# A nanobody against nucleoid-associated protein JO146_09160

The only phenylalanine in the sequence of nucleoid-associated protein JO146_09160 sits on a helix near the N-terminus, among leucines, methionines and glutamines. Its ring is the landmark of the site addressed here by a nanobody. All structures and changes in binding come from computation, not experiment.

Target sequence: MMNQAHLLAQFKKMQAEMQKAQEELANTVVSGTAAGGAVTVEVTCDQRVKRVHIGKDAVDPDDVETLEDLITVAVNDALGKANEASQKRMGSVTGGMKLPGLM

Starting nanobody: EVQLVESGGGLVQPGGSLRLSCAASGYTSNILNTGWYRQAPGKGREFVAAILRNGTTLYADSVKGRFTISRDNSKNTVYLQMNSLRAEDTAVYYCAATVYRPYMRLYWGQGTQVTVSS

Co-folded model of the target and the binder:
């Protein structure tokens, strides 16, 4: 049986650990690639793009569509990795805690 | 994504009242709880009140008996009724919501200023 003081303490602990984890993720960078690294995209794990790097060998003025496809692949690869990292990190917060006042 | 927008802050005399609103938009069906935090100049952000999905309310000792949190699900809005306001209640008030899909995540509003002038 959980009283108000105990429930409040658990709630505050969960919120603090979530905030800490989210700050860590905002400062964690992952990268996605296309064509063996010809295009590389770096994103934070809260899904902000930090950098796009395009190798000179990926640039062909007569074939812009291939570069657009490579950028798309690299962005989606980076976002997938960012989502994986976020789910793992936030899962460790929720997996170690009881959910206060189930929804 | 969930977006939170606070409103209702302002300047009020000691002993007065204000009602803050936190309007949620986006994937609001995934909200587990919504709460209010406040931050005075030079101080850390501190918990004020929360309402859980099941309707349970929680309050910091410093506001218990003076503040009431409530929810209107038809408007996706959480309210903080602040009565008997004191100078020490002066702060920026932030709304925060915990969302559980695709993973548990905390969202914050932009804040609304409450000033209690003596």
């Amino acid at each position: 049986m959980m009283n108000q003081a105990h429930l409040l303490a658990q709630f505050k602990k969960m919120q603090a650990e979530m905030q800490k984890a989210q700050e860590e993720l905002a400062n964690t960078v992952v990268s996605g690639t296309a064509a063996g690294g010809a295009v590389t995209v770096e994103v934070t794990c809260d899904q902000r793009v930090k950098r796009v790097h395009i190798g000179k060998d990926a640039v062909d003025p007569d074939d812009v569509e291939t570069l657009e496809d490579l950028i798309t692949v690299a962005v989606n690869d980076a976002l997938g990795k960012a989502n994986e990292a976020s789910q793992k990190r936030m899962g460790s917060v929720t997996g170690g805690m009881k959910l206060p006042g189930l929804m | 994504e969930v977006q939170l927008v606070e409103s209702g802050g302002g300047l009020v005399q000691p002993g007065g009242s204000l009602r803050l609103s936190c309007a949620a938009s986006g994937y609001t069906s995934n909200i587990l709880n919504t709460g209010w935090y406040r931050q005075a100049p030079g101080k850390g952000r501190e918990f004020v009140a929360a309402i859980l999905r099941n309707g349970t309310t929680l309050y910091a000792d410093s506001v218990k008996g003076r503040f009431t949190i409530s929810r209107d699900n038809s408007k996706n809005t959480v309210y903080l009724q602040m009565n008997s306001l004191r100078a020490e209640d002066t702060a920026v008030y932030y709304c925060a919501a915990t969302v559980y899909r695709p993973y548990m995540r905390l969202y914050w509003g932009q804040g609304t200023q409450v000033t209690v002038s003596s």

Numbering is sequential along each chain rather than by an antibody scheme. In the starting model, nanobody residues Asn33, Phe47, Ala50, Leu52 and Leu58 surround the target's Phe11. CDR3 spans the target's Met18 to Gln22 and a second helical patch around Gln87, while CDR1 and CDR2 reach its tail, Gly101 to Met103. Each candidate makes swaps in the nanobody and is compared with the current lead, initially this design.

## R53F and T98M

Together, R53F and T98M are predicted to be deleterious. In CDR2, Phe53 rests on the target's Gly101, which arginine only grazed. In CDR3, Met98 keeps the contact with target Met18 and adds Met14, but loses threonine's hydrogen bond to Gln15. Nanobody Tyr37 and Leu106 now touch that glutamine. The added packing brings no net benefit, though neither swap can be blamed individually.

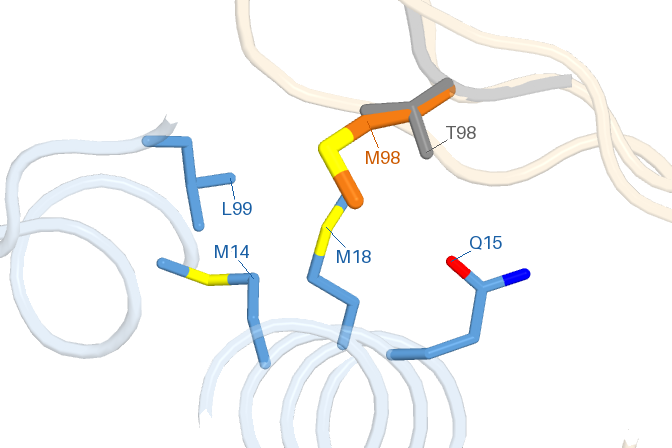
T98M beside target Met14, Gln15, Met18 and Leu99, with the old side chain gray, the new one orange and target residues blue. Here and below, any dashes link polar atoms that lie close in one sampled model; a bond that most other predictions lack is treated as absent in the text.

## L32R

With L32R, predicted affinity decreases sharply. Leu32 in CDR1 lies against the target's Met103, whereas the arginine candidate has no reliable modelled pose. A charge replaces a hydrophobic contact, but there are no new contacts to show why it is tolerated so poorly.

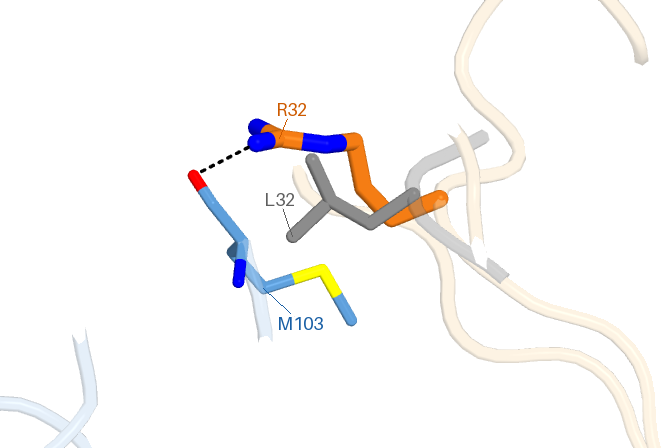
L32R beside target Met103.

## P102Y and R105L

The CDR3 pair P102Y and R105L is predicted to be neutral. Tyr102 skims the target's Gln87, as proline did. Leu105 retains arginine's faint contacts with target Met18 and Gln22, but not Met90. Both side chains stay peripheral, which may explain the indifference, and the lead is unchanged.

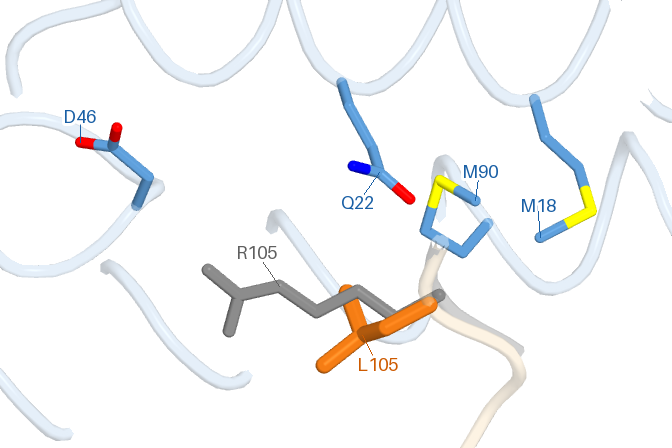
R105L with target Met18, Gln22, Asp46 and Met90.

## R105P

R105P is predicted to be strongly deleterious. Arg105 only brushes target Met18, Gln22 and Met90, yet with proline the complex cannot be modelled with confidence. The likely cause is the backbone: proline restricts its rotation and removes an amide hydrogen, right beside the nanobody's Leu106, whose main chain bonds to Gln22.

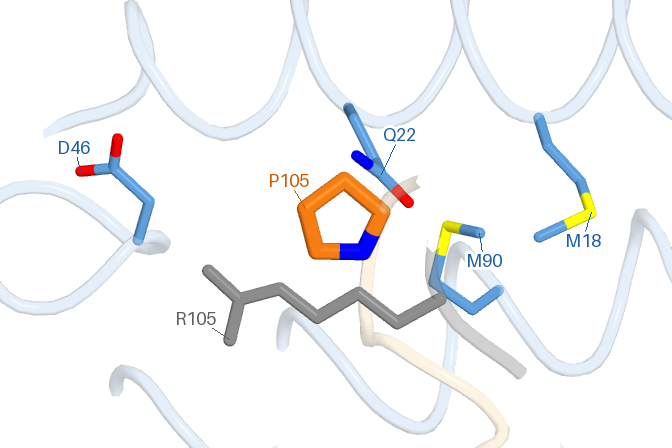
R105P laid onto the current lead's pose, with target Met18, Gln22, Asp46 and Met90.

## L32R and N54Y

Predicted affinity decreases steeply when L32R is combined with N54Y. In the current lead, Leu32 meets the target's Met103 and Asn54, in CDR2, meets Gly101. The candidate yields no dependable pose. Since L32R alone has the same effect, little can be learned about tyrosine at position 54, except that it does not rescue the arginine.

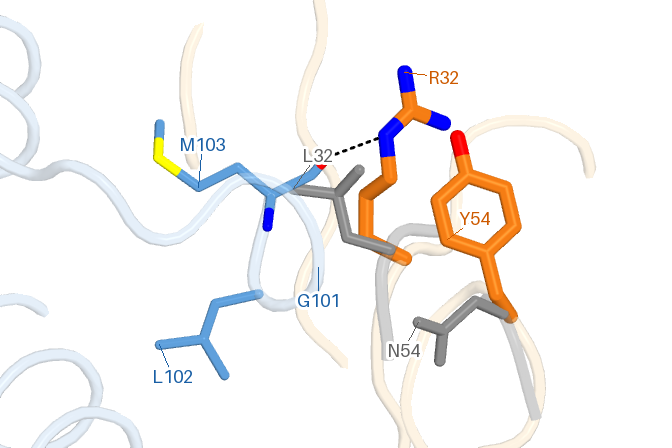
L32R and N54Y beside target Gly101, Leu102 and Met103.

## R105D

Predicted affinity is essentially unchanged by R105D. Aspartate replaces arginine's glancing contacts with a hydrogen bond to the target's Gln22, and framework Trp108 switches its own bond from target Gln19 to Gln22. Position 105 appears to accept either charge, and the swap is not kept.

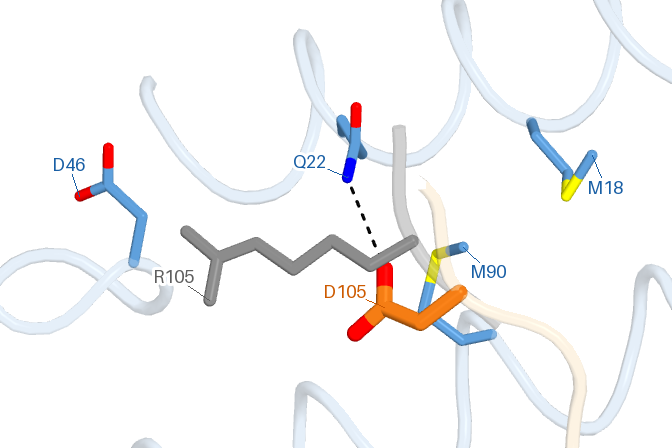
R105D with target Met18, Gln22, Asp46 and Met90.

## N54I

N54I is predicted to be neutral. Asparagine sits against the target's Gly101, while isoleucine gives up that contact and only grazes Met103. A hydrophobic side chain pays off mainly when it is buried, and this one seems to find little to cover. The starting design remains the lead.

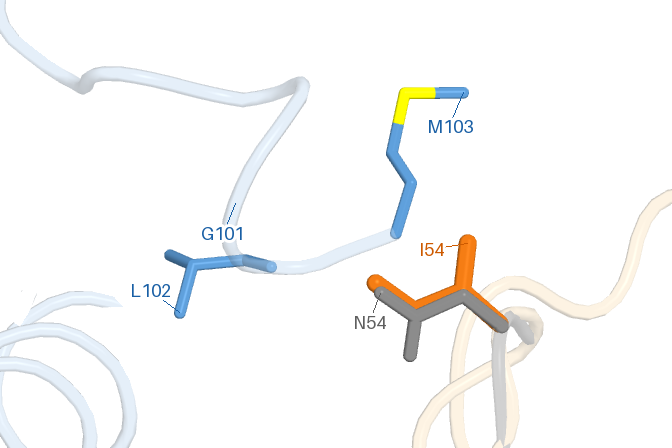
N54I beside target Gly101, Leu102 and Met103.

## L52S and L106I

Combining L52S with L106I leaves predicted affinity about where it was. In CDR2, serine loses leucine's packing against target Phe11 and Gly101, but hydrogen-bonds to the Gly101 backbone and touches Leu102. In CDR3, Ile106 preserves leucine's contacts with target Met18 and Gln19 and the main-chain bond to Gln22, and also reaches Gln15. Gains and losses may cancel, and neither swap is carried forward.

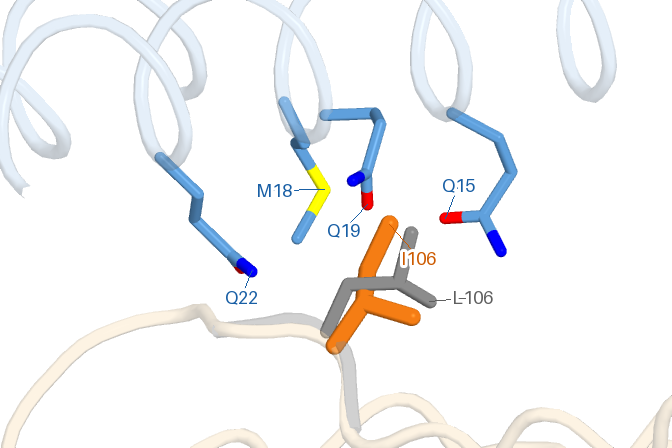
L106I with target Gln15, Met18, Gln19 and Gln22.

## L52F and Y59R

The CDR2 swaps L52F and Y59R are together predicted to be neutral. Phe52 stays on the target's Phe11 and exchanges Gly101 for Leu99 and Pro100. Arg59, like tyrosine, hardly reaches target Leu8. Nanobody Asn54 and Thr56 also pick up Pro100 and Leu32 picks up the target's Leu102, while Met104 loses target Met18. The tail appears to adapt to the larger ring without any net gain, so the lead stands.

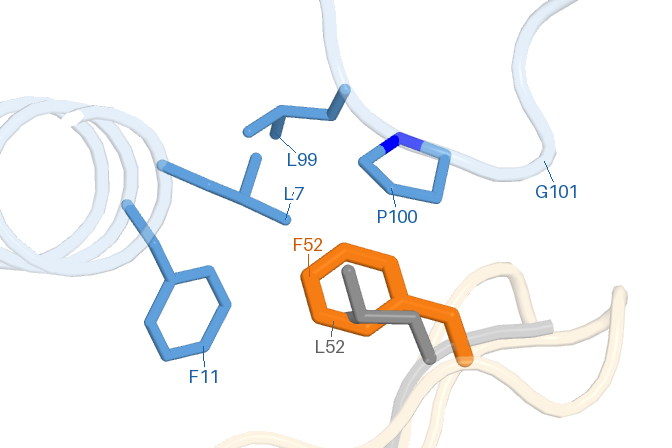
L52F with target Leu7, Phe11, Leu99, Pro100 and Gly101.

## N54D

With N54D, predicted affinity increases. Aspartate has nearly the shape of asparagine but carries a negative charge. Its contact with the target's Gly101 is actually lighter, while nanobody Leu32 gains packing against target Leu102. The benefit may lie in how the tail settles against the loops, but the contacts at position 54 do not explain it. This candidate becomes the current lead.

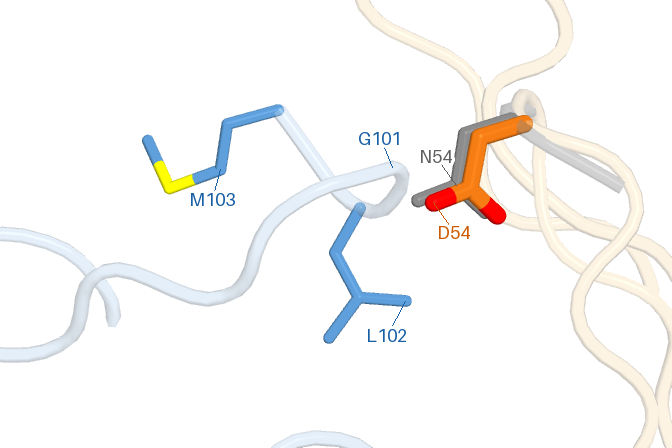
N54D beside target Gly101, Leu102 and Met103.

## L106Y

The swap L106Y is predicted to be deleterious. In the current lead, Leu106 lies against the target's Gln19. Tyrosine instead packs against Gln15 and hydrogen-bonds to it, keeping the main-chain bond to Gln22. Nanobody Trp108 also loses its hydrogen bond to Gln19. The ring may fit this stretch of helix less well than leucine or isoleucine, and its new bond does not compensate.

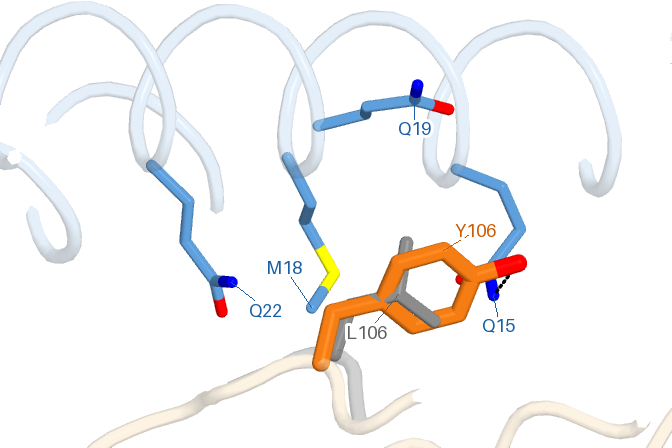
L106Y with target Gln15, Met18, Gln19 and Gln22.

## N33H and D54A

Predicted affinity decreases with N33H and D54A. In the current lead, Asn33 of CDR1 touches target Phe11 and Leu102 and hydrogen-bonds to Gln15. Histidine keeps that packing, adds Met14, and bonds to the Leu102 backbone instead of Gln15. Ala54 makes no lasting contact where aspartate grazed Gly101, and nanobody Leu52 loses that glycine too. Either a bulkier residue beside Phe11 or the removal of aspartate could be responsible.

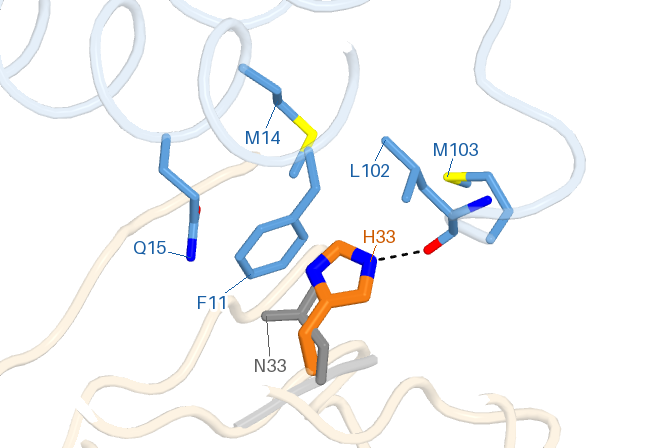
N33H with target Phe11, Met14, Gln15, Leu102 and Met103.

## N33S

N33S is predicted to be beneficial. Serine keeps only the contact with the target's Phe11, giving up asparagine's packing on Leu102 and its bond to Gln15. Nanobody Met104 also loses target Met14 and Met18. In return, Asp54 settles against the target's Gly101 and forms a hydrogen bond with it, backbone to backbone. The smaller side chain plausibly leaves room for the tail to lie closer to CDR2. The current lead now carries N33S and N54D.

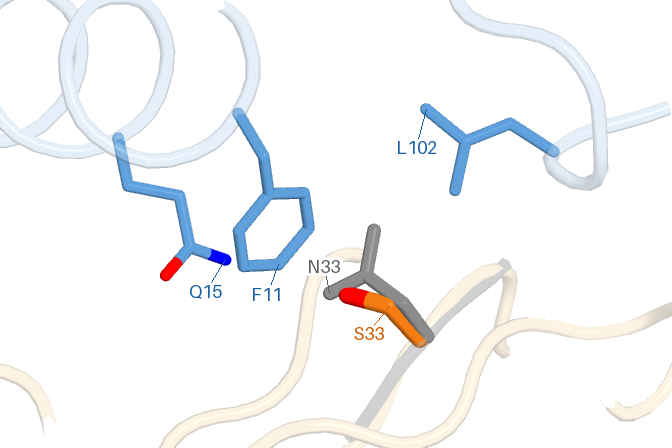
N33S with target Phe11, Gln15 and Leu102.

## L32R and P102Q

Made together, L32R and P102Q are predicted to be beneficial. Arg32 retains leucine's packing against the target's Leu102 and adds a hydrogen bond to its backbone. In CDR3, where proline had no lasting contact, Gln102 hydrogen-bonds to target Asn83. Nanobody Arg53 gains contact with target Leu102, while Thr98 loses its bond to Gln15. Both swaps join the current lead, and the credit cannot be divided between them.

The same arginine is strongly deleterious in the predictions for the starting design. Here it has Ser33 and Asp54 for company, as well as Gln102, so its effect appears to depend on the rest of the nanobody, perhaps through the placement of the target's tail.

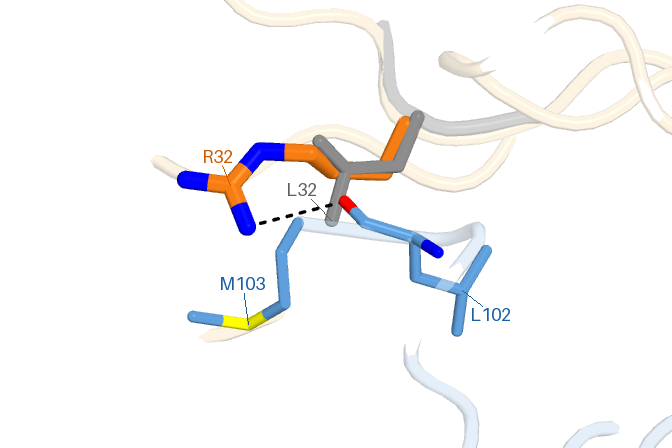
L32R beside target Leu102 and Met103.

## S33V and L58F

A large decrease in predicted affinity follows S33V and L58F. In the current lead, Ser33 touches the target's Phe11, and Leu58 in CDR2 nestles against Leu7, Leu8 and Phe11. The candidate has no trustworthy pose. Both swaps add bulk around the same ring, so crowding is a reasonable inference, although either one might suffice.

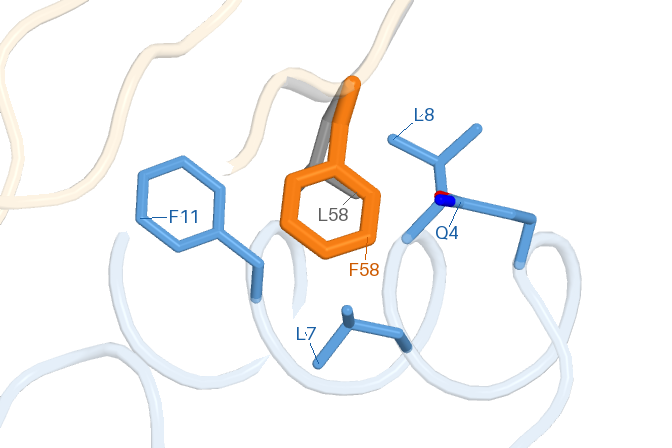
L58F laid onto the current lead's pose, with target Gln4, Leu7, Leu8 and Phe11.

## Y103S

Y103S is predicted to be deleterious. The CDR3 tyrosine lies across target Ser86, Gln87 and Met90, whereas serine only skims the last two. Nanobody Arg105 gains a hydrogen bond to Ser86, and Arg53 loses contact with target Leu102. A small polar group apparently cannot replace the broad face that the ring presents to this helix, and the tyrosine stays.

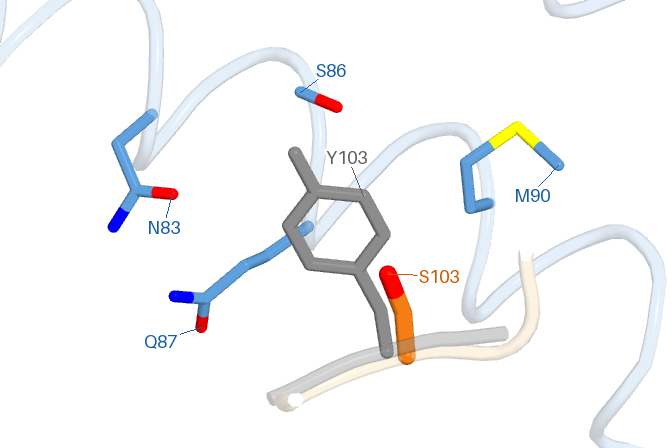
Y103S with target Asn83, Ser86, Gln87 and Met90.

## The final design

The best design overall carries L32R, N33S, N54D and P102Q. Its predicted affinity is far higher than that of the starting nanobody, and its interface is modelled with confidence.

Final nanobody: EVQLVESGGGLVQPGGSLRLSCAASGYTSNIRSTGWYRQAPGKGREFVAAILRDGTTLYADSVKGRFTISRDNSKNTVYLQMNSLRAEDTAVYYCAATVYRQYMRLYWGQGTQVTVSS

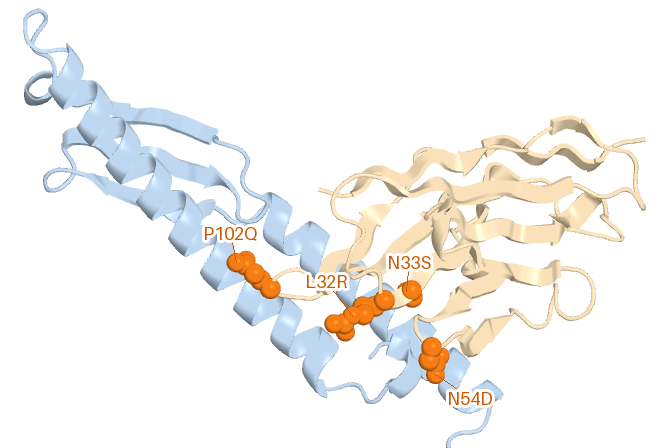
The final complex, with the target pale blue, the nanobody pale orange and the side chains that differ from the start as orange spheres.

## What the target asks of a binder

The predictions favor a close, largely hydrophobic cradle for the target's Phe11 and nearby Leu7 and Leu8, built from nanobody Phe47, Ala50, Leu52 and Leu58. At its edge, position 33 does best with a small serine. Position 52 tolerates other residues in the pairs tried, but enlarging 33 and 58 together is strongly disfavored.

At the target's tail, the favored design bonds to the backbone. Nanobody Arg53 and Asp54 pair their main chains with Gly101, and Arg32 bonds to Leu102. Aspartate is the preferred residue at 54, while arginine at 32 is supported only alongside Ser33, Asp54 and Gln102.

Along the target's Gln15 to Gln22, the predictions favor keeping Thr98 and an aliphatic residue at 106 rather than tyrosine, with framework Tyr37 and Trp108 bonding to Gln15 and Gln19. On the other helical patch, they favor the ring of Tyr103 over target Ser86, Gln87 and Met90, with Gln102 reaching Asn83. Position 105 accepts charged or hydrophobic side chains, but proline is best avoided there.